Tuning a nanobody against a glyoxalase family protein

The target, a glyoxalase family protein from Actinomycetes: MSQTFTPYIMFPGNADEVFHYYQAIFGGELQIGHYSDVDTSKFPFDPPAEAVSHAELDGGLIHLAGGDGIAGPGRTLPPLDSDVYSFLIGLDSVPEAEALIAKLTGTGATVSMPFALAPWGDHYGQVTDRFGVMWAIVVPGTR

The starting nanobody: DVQLVESGGGLVQPGGSLRLSCAASESLSSLDIFAWYRQGPGEQRELVAVIIGYIRTFYADSVKGRFTISRDNAKNMVYLLMSNLRPEDTAVYYCNRQDGGPWGQGTQVTVSS

Modelled complex:
Amino acid sequence: MSQTFTPYIMFPGNADEVFHYYQAIFGGELQIGHYSDVDTSKFPFDPPAEAVSHAELDGGLIHLAGGDGIAGPGRTLPPLDSDVYSFLIGLDSVPEAEALIAKLTGTGATVSMPFALAPWGDHYGQVTDRFGVMWAIVVPGTR
Amino acid sequence: DVQLVESGGGLVQPGGSLRLSCAASESLSSLDIFAWYRQGPGEQRELVAVIIGYIRTFYADSVKGRFTISRDNAKNMVYLLMSNLRPEDTAVYYCNRQDGGPWGQGTQVTVSS
């Protein structure tokens, strides 16, 4: 009966790589399917066999679902990176947040805003992962 | 051993609407891909709609804009809403899980003036 919210992302062809990376970073169980798992010969589109049909990562720090987008002839898929939206992860402790940020920076993320104590009492920072997705990290103040 | 049961077919006049239902005998995975097929007399089954990951839908050109496939996650049901029906839509309609599972008996749709 609980309400849920799950971002659903149509990836530009790299969903397999991204979901496995996020599983390594954020933990959780990954359910992932590929078009090679089924007969697509009758489909009204021609998906690459290796493309992800559907995936879901849940049970770790994030709940994320999605798959690879399918471009028609002469079209390109939109990039994954965005100046418009990002994701915020709230954590219980500064050491946990620092460990997560170190995992991200150690695997190709760039620091968009250094993680530090903010004027309002929380610790806050932003990193953009190697795929262009920005993760804001917050630890609420303990005062 | 998932058994799929189609229902909701019938006789309808051109321009009419029907909603077909597909009920599964057990809970289904988010990784299951469902499709509706149809088969006219003496013809091979043809895919008319597919749904992937609950919300991603694709249609054959012959039904695009007139048919809508959907999935009810709470009930493990797959639907095909057919509107603006034409005589050429007359067929037995089948739903199938795209894992090589068994076919049901289908449901007859007849569009006739």
């Amino acid at each position: 009966m609980s309400q849920t919210f799950t971002p659903y992302i149509m990836f530009p062809g790299n969903a397999d790589e991204v979901f496995h990376y996020y599983q390594a970073i954020f933990g959780g169980e990954l359910q992932i399917g590929h078009y090679s798992d089924v007969d697509t010969s009758k489909f009204p589109f021609d998906p690459p066999a290796e493309a992800v049909s559907h995936a879901e990562l849940d049970g770790g720090l994030i709940h994320l679902a999605g798959g690879d987008g399918i471009a028609g002839p002469g079209r390109t898929l939109p990039p994954l990176d965005s100046d418009v939206y990002s994701f915020l992860i709230g954590l219980d402790s500064v050491p946990e947040a620092e460990a997560l940020i170190a995992k991200l920076t150690g695997t190709g993320a760039t620091v968009s805003m250094p993680f530090a104590l903010a004027p309002w009492g929380d610790h806050y920072g932003q990193v953009t992962d190697r795929f262009g997705v920005m993760w804001a990290i917050v630890v609420p103040g303990t005062r | 051993d998932v058994q799929l049961v189609e229902s909701g077919g019938g006789l309808v006049q051109p321009g009419g609407s029907l909603r077909l239902s597909c009920a599964a005998s057990e809970s289904l995975s988010s990784l299951d891909i469902f499709a509706w097929y149809r088969q006219g007399p003496g013809e091979q089954r043809e895919l008319v709609a597919v749904i992937i990951g609950y919300i991603r839908t694709f249609y054959a050109d012959s039904v695009k804009g007139r048919f809508t496939i959907s999935r009810d996650n709470a009930k493990n049901m797959v639907y095909l809403l057919m509107s603006n029906l034409r005589p050429e839509d007359t067929a037995v309609y089948y739903c199938n899980r795209q894992d090589g599972g068994p076919w049901g008996q289908g449901t007859q749709v007849t569009v006739s003036s």

The site spans target strands carrying Tyr8, Met10, Ser53 and His54, a helix carrying Tyr35, and a loop from Val38 to Phe45. Numbering runs sequentially along each chain, with no antibody scheme. Every structure here, and every verdict on binding, is computed rather than measured. Mutations always refer to the binder, and each trial builds on, and is compared with, the best design so far.

Would L31K+I52V+F58D+Y59R be a gain or a loss for binding? Prediction: a large loss. No reliable complex emerges. Binder Leu31 originally rests against target Gln31, Ile32 and His54, and binder Phe58 against target Pro44 and Phe45. Putting charges into both packed positions may be costly.

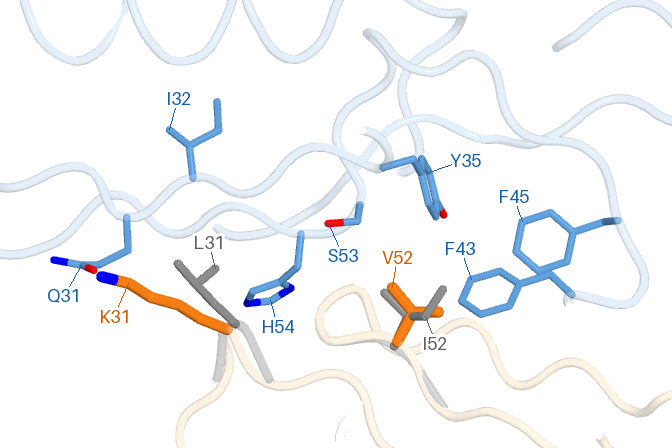
L31K and I52V overlaid on the earlier pose near target Ile32, Tyr35 and His54, with old side chains gray, new ones orange and target residues blue. These views use one predicted model apiece and draw its polar contacts as dashes; the text goes by what most predictions agree on, which may be fewer bonds.

Is L31Y+I33F+Q98M good or bad news? Prediction: very bad news for binding. The binder finds no convincing placement. Two rings may crowd the CDR1 loop, and methionine gives up binder Gln98's hydrogen bond to the target's Asp39 backbone.

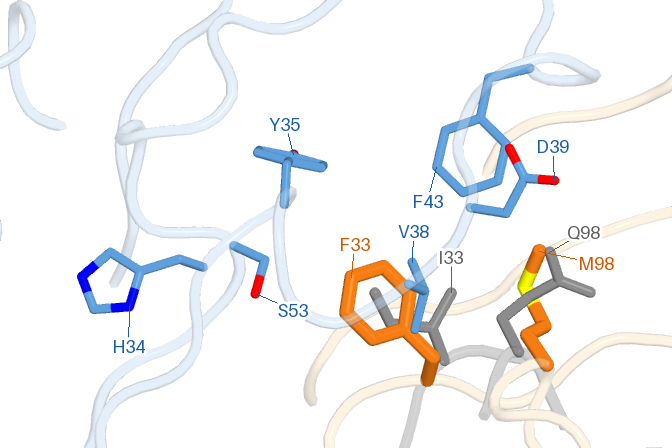
I33F and Q98M near target Tyr35, Val38, Asp39 and Phe43.

Suppose we swap in Y54P+Y59E. Is that an upgrade? Prediction: yes, and both mutations carry forward. In the binder's CDR2, Tyr54 has no stable contact, whereas Pro54 nestles against target Tyr8 and His54. Position 59 only grazes target Pro44 either way. Proline's compact, rigid ring is the likelier contributor, though it is not tested alone.

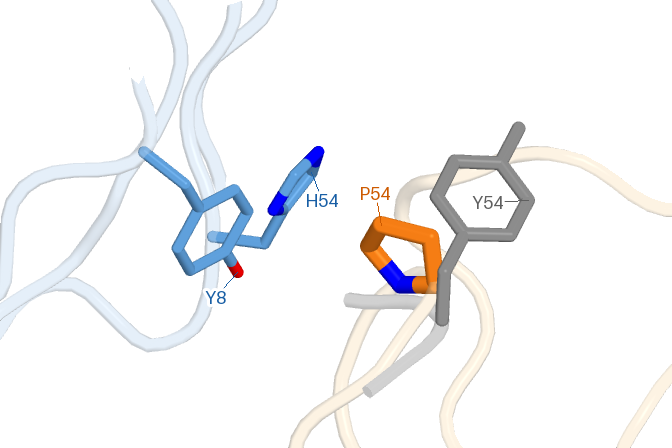
Y54P beside target Tyr8 and His54.

Would an S30D+I33L+F58H variant beat the best design so far? Prediction: probably not; it falls short. Binder Asp30 brings a negative charge close to target Glu56, and binder His58 keeps target Phe45 but loses Pro44. These costs may outweigh binder Leu33 reaching target Phe43 as well as Val38.

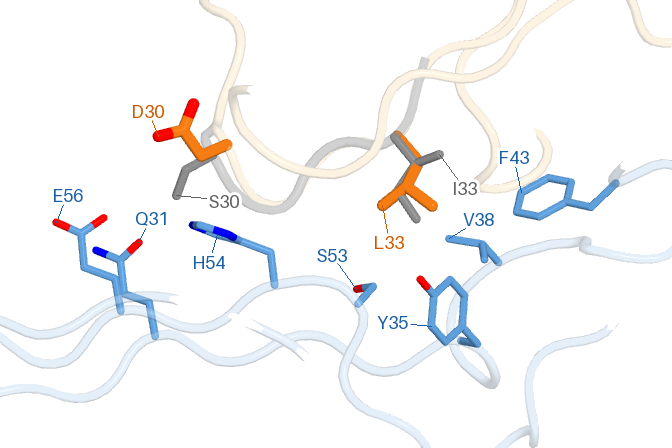
I33L and S30D near target Val38, Phe43, His54 and Glu56.

Does V50W+E59M weaken or strengthen the grip? Prediction: it weakens it sharply. No dependable pose is found. Binder Val50 already meets target Phe43, so tryptophan may have too little room.

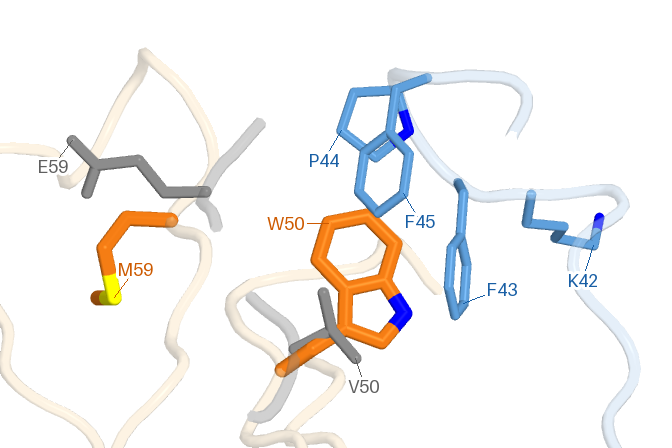
V50W and E59M near target Lys42, Phe43, Pro44 and Phe45.

Should I33M+I52H make us worried or hopeful? Prediction: worried, as binding gets much worse. The modelled fit becomes unreliable. Binder Ile33 had covered target Val38, and binder Ile52 had filled the space by target Tyr35, Phe45 and Ser53. A polar histidine may suit that largely aromatic patch poorly.

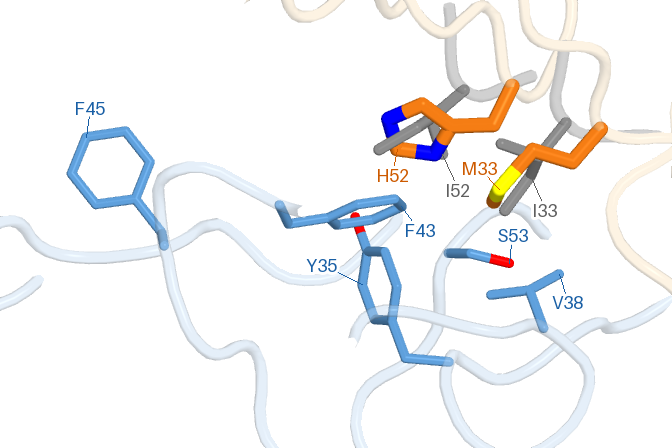
I52H and I33M near target Tyr35, Val38, Phe45 and Ser53.

Would P54E+F58Y+E59Y+Q98D help or hurt binding? Prediction: it hurts badly. With no trustworthy structure, the cause is unclear. One candidate is trading binder Pro54, seated against target Tyr8 and His54, for a flexible, charged side chain.

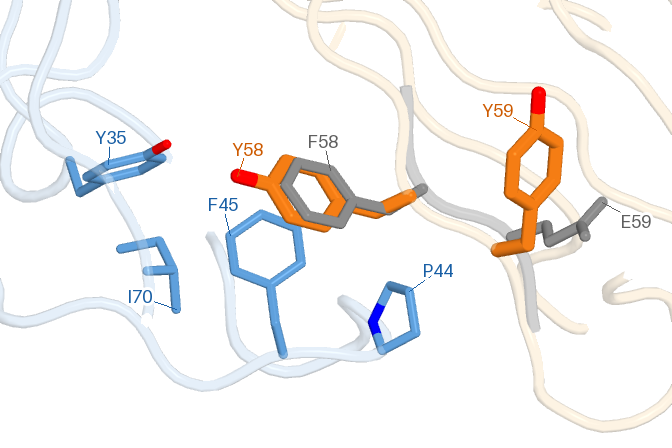
F58Y and E59Y near target Tyr35, Pro44, Phe45 and Ile70.

What is the news for S30N+I52V+F58Y+Q98D? Prediction: good; binding rises, and all four carry forward. Binder Asn30 settles against target His54, which serine only brushed. The other three each shed a target contact: Val52 loses Phe45, Tyr58 loses Pro44 and Asp98 loses Phe43. Meanwhile binder Ile33 gains target Tyr35 and Phe43, and binder Leu47 gains Pro44, suggesting that the interface reseats. Three of these mutations appeared in earlier losing sets, so context matters.

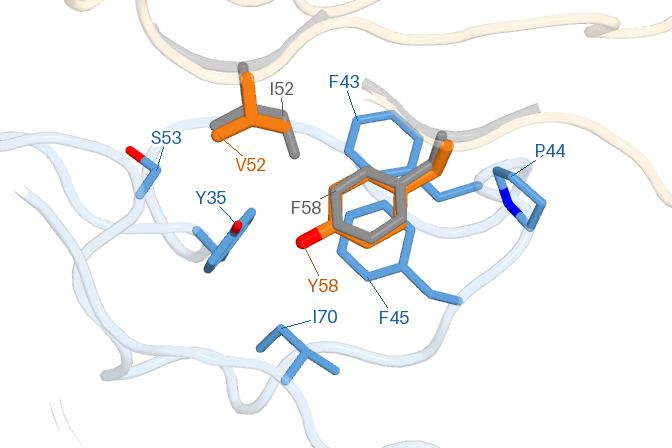
I52V and F58Y near target Tyr35, Pro44, Phe45 and Ser53.

Suppose we try N30Q+L31I+Y58W+D99G. Upgrade or downgrade? Prediction: a downgrade. Binder Gln30 only skims target His54, binder Ile31 trades target Gln31 for Gly33, and binder Gly99 loses a faint touch on target Asp39. Binder Trp58 adds target Pro44 and Ile70, but that wider reach does not rescue the set.

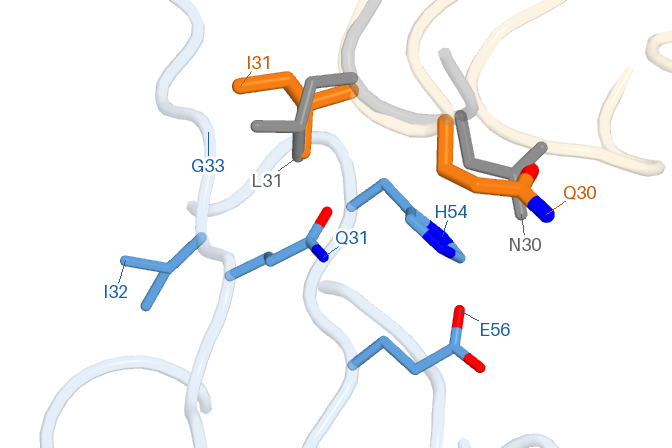
L31I and N30Q near target Gln31, Ile32, Gly33 and His54.

If N30R+I33T+I55G+E59Q were built, would it beat the best design so far? Prediction: no, it falls far short. Binder Arg30 forms a salt bridge with target Glu56, but binder Thr33 loses target Tyr35 and Val38, and binder Gly55 gives up target Tyr8. Binder Arg56 also stops packing against Tyr8. An exposed ion pair seems poor payment for so much nonpolar contact.

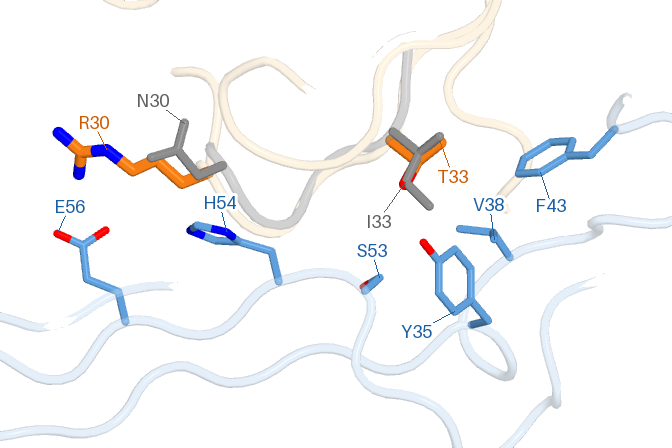
I33T and N30R near target Tyr35, Val38, Phe43 and Glu56.

Does V50Y+G53S+Y58V tighten or loosen the hold? Prediction: it loosens it greatly. No credible arrangement emerges. Tyrosine at binder position 50 may crowd target Phe43 and Pro44, while valine at 58 removes the ring that lay against target Phe45.

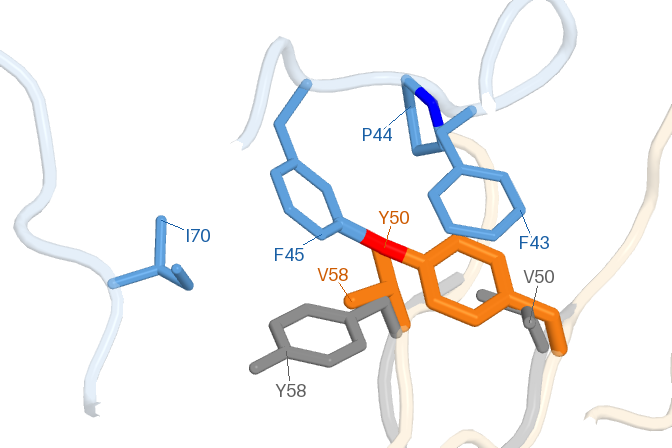
Y58V and V50Y near target Phe43, Pro44 and Phe45.

Is I33W+Y58R+E59W cause for concern or optimism? Prediction: concern, with a steep drop in binding. The complex cannot be modelled reliably. Tryptophan may overfill binder Ile33's place among target Tyr35, Val38 and Phe43, and binder Arg58 replaces an aromatic partner for target Phe45 with a charged one.

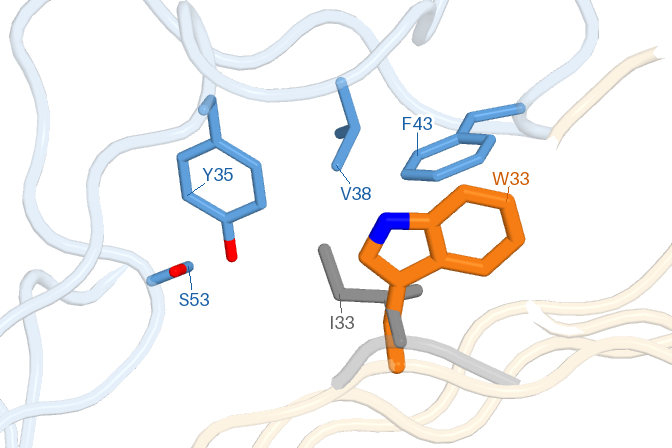
I33W overlaid on the earlier pose near target Tyr35, Val38 and Phe43.

Would F34L+D99E+G100N be a gain or a loss? Prediction: a gain, and all three carry forward. Binder Asp99 only grazed target Asp39; the longer Glu99 lies along target Lys42 and forms a salt bridge with it. That plausibly offsets its nearness to Asp39's like charge, plus lost packing of binder Ile33 on target Val38 and binder Arg56 on target Tyr8. Binder Leu34 and Asn100 make little or no contact, so their share is unclear.

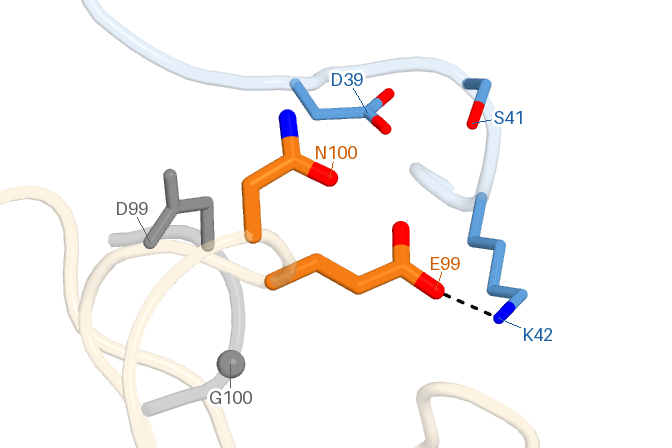
D99E and G100N near target Asp39, Ser41 and Lys42.

Does R56Q+R97W bring good news or bad? Prediction: bad; binding suffers heavily. Binder Gln56 keeps arginine's contact with target Met10 and its hydrogen bond to the Ser53 backbone, but loses the bond to Tyr8. Binder Trp97 drops a light touch on target Val38. CDR1 also loses target Gln31, Ile32 and one His54 contact, suggesting a broader shift.

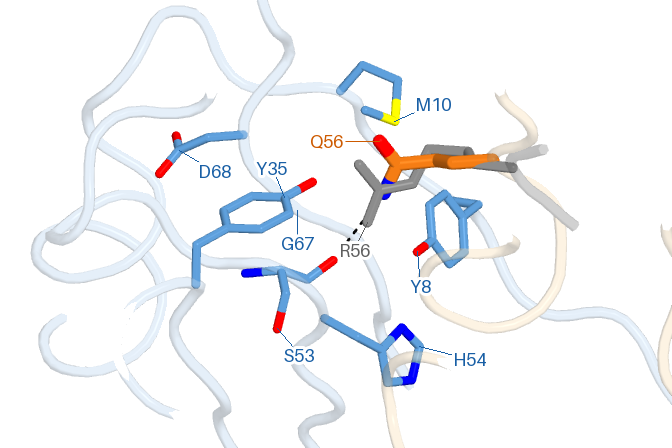
R56Q near target Tyr8, Met10, Tyr35 and Ser53.

Suppose we introduce I33R+R56V+Y58L. Is that a step up? Prediction: no, a long step down. No believable pose remains. Binder position 33 now points a charge toward target Tyr35 and Phe43, Val56 cannot make arginine's hydrogen bonds, and Leu58 offers target Phe45 no ring. Any of these could contribute.

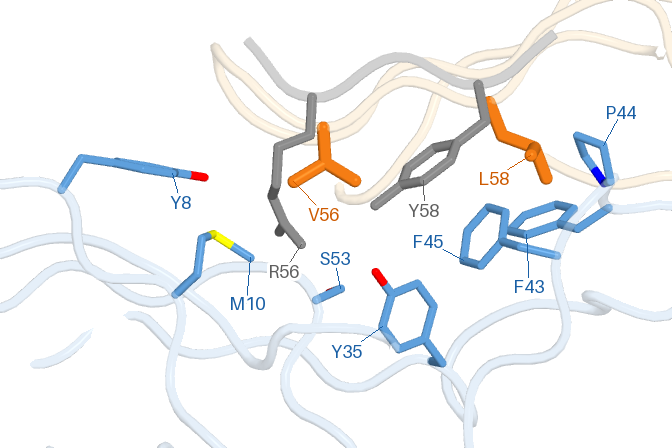
R56V and Y58L overlaid on the earlier pose near target Tyr8, Met10, Phe45 and Ser53.

Would G53L+Y58F outdo the best design so far? Prediction: no, it trails by a wide margin. Binder Phe58 contacts target Pro44 as well as Phe45. Binder Leu53 presses on target His54, which glycine only brushed, but binder Asn30 and Pro54 lose that histidine, and binder Leu31 loses target Gln31. Since Phe58 served in earlier designs, leucine displacing its neighbours is the likelier explanation.

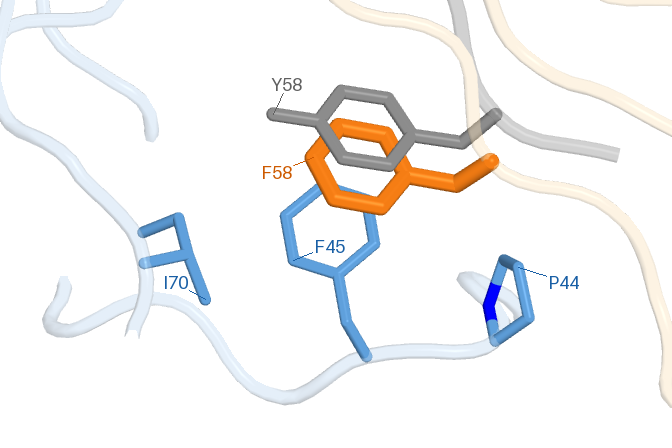
Y58F near target Pro44, Phe45 and Ile70.

The best design overall carries S30N+F34L+I52V+Y54P+F58Y+Y59E+Q98D+D99E+G100N. It has a confidently modelled interface and is predicted to bind far better than the start.

Its sequence: DVQLVESGGGLVQPGGSLRLSCAASESLSNLDILAWYRQGPGEQRELVAVIVGPIRTYEADSVKGRFTISRDNAKNMVYLLMSNLRPEDTAVYYCNRDENGPWGQGTQVTVSS

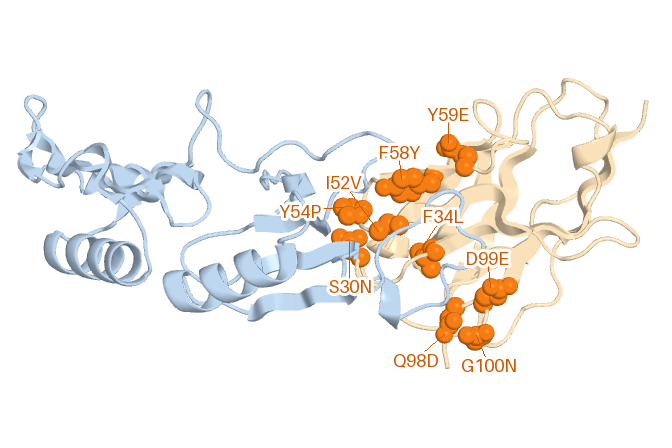
The final complex, with the target pale blue, the binder pale orange and side chains that differ from the start as orange spheres.

So what does this target want? Because the mutations come in groups, the lessons are inferences. The predictions favor medium-sized aliphatic side chains at the centre: binder Ile33, Leu47, Val50 and Val52 against target Tyr35, Phe43 and their neighbours, with an aromatic ring, here Tyr58, on target Phe45. Around target His54, they favor binder Asn30, Leu31 and Pro54, with Gly53 leaving room. Binder Ile55 covers target Tyr8, while binder Arg56 supplies the reach to hydrogen-bond with both Tyr8 and the Ser53 backbone. At the edge, binder Glu99 pairs with target Lys42.

The predictions argue against large rings at binder positions 33 and 50, charges at 31, 33 and 58, an acid at 30 beside target Glu56, a larger side chain at 53, and shortening Arg56.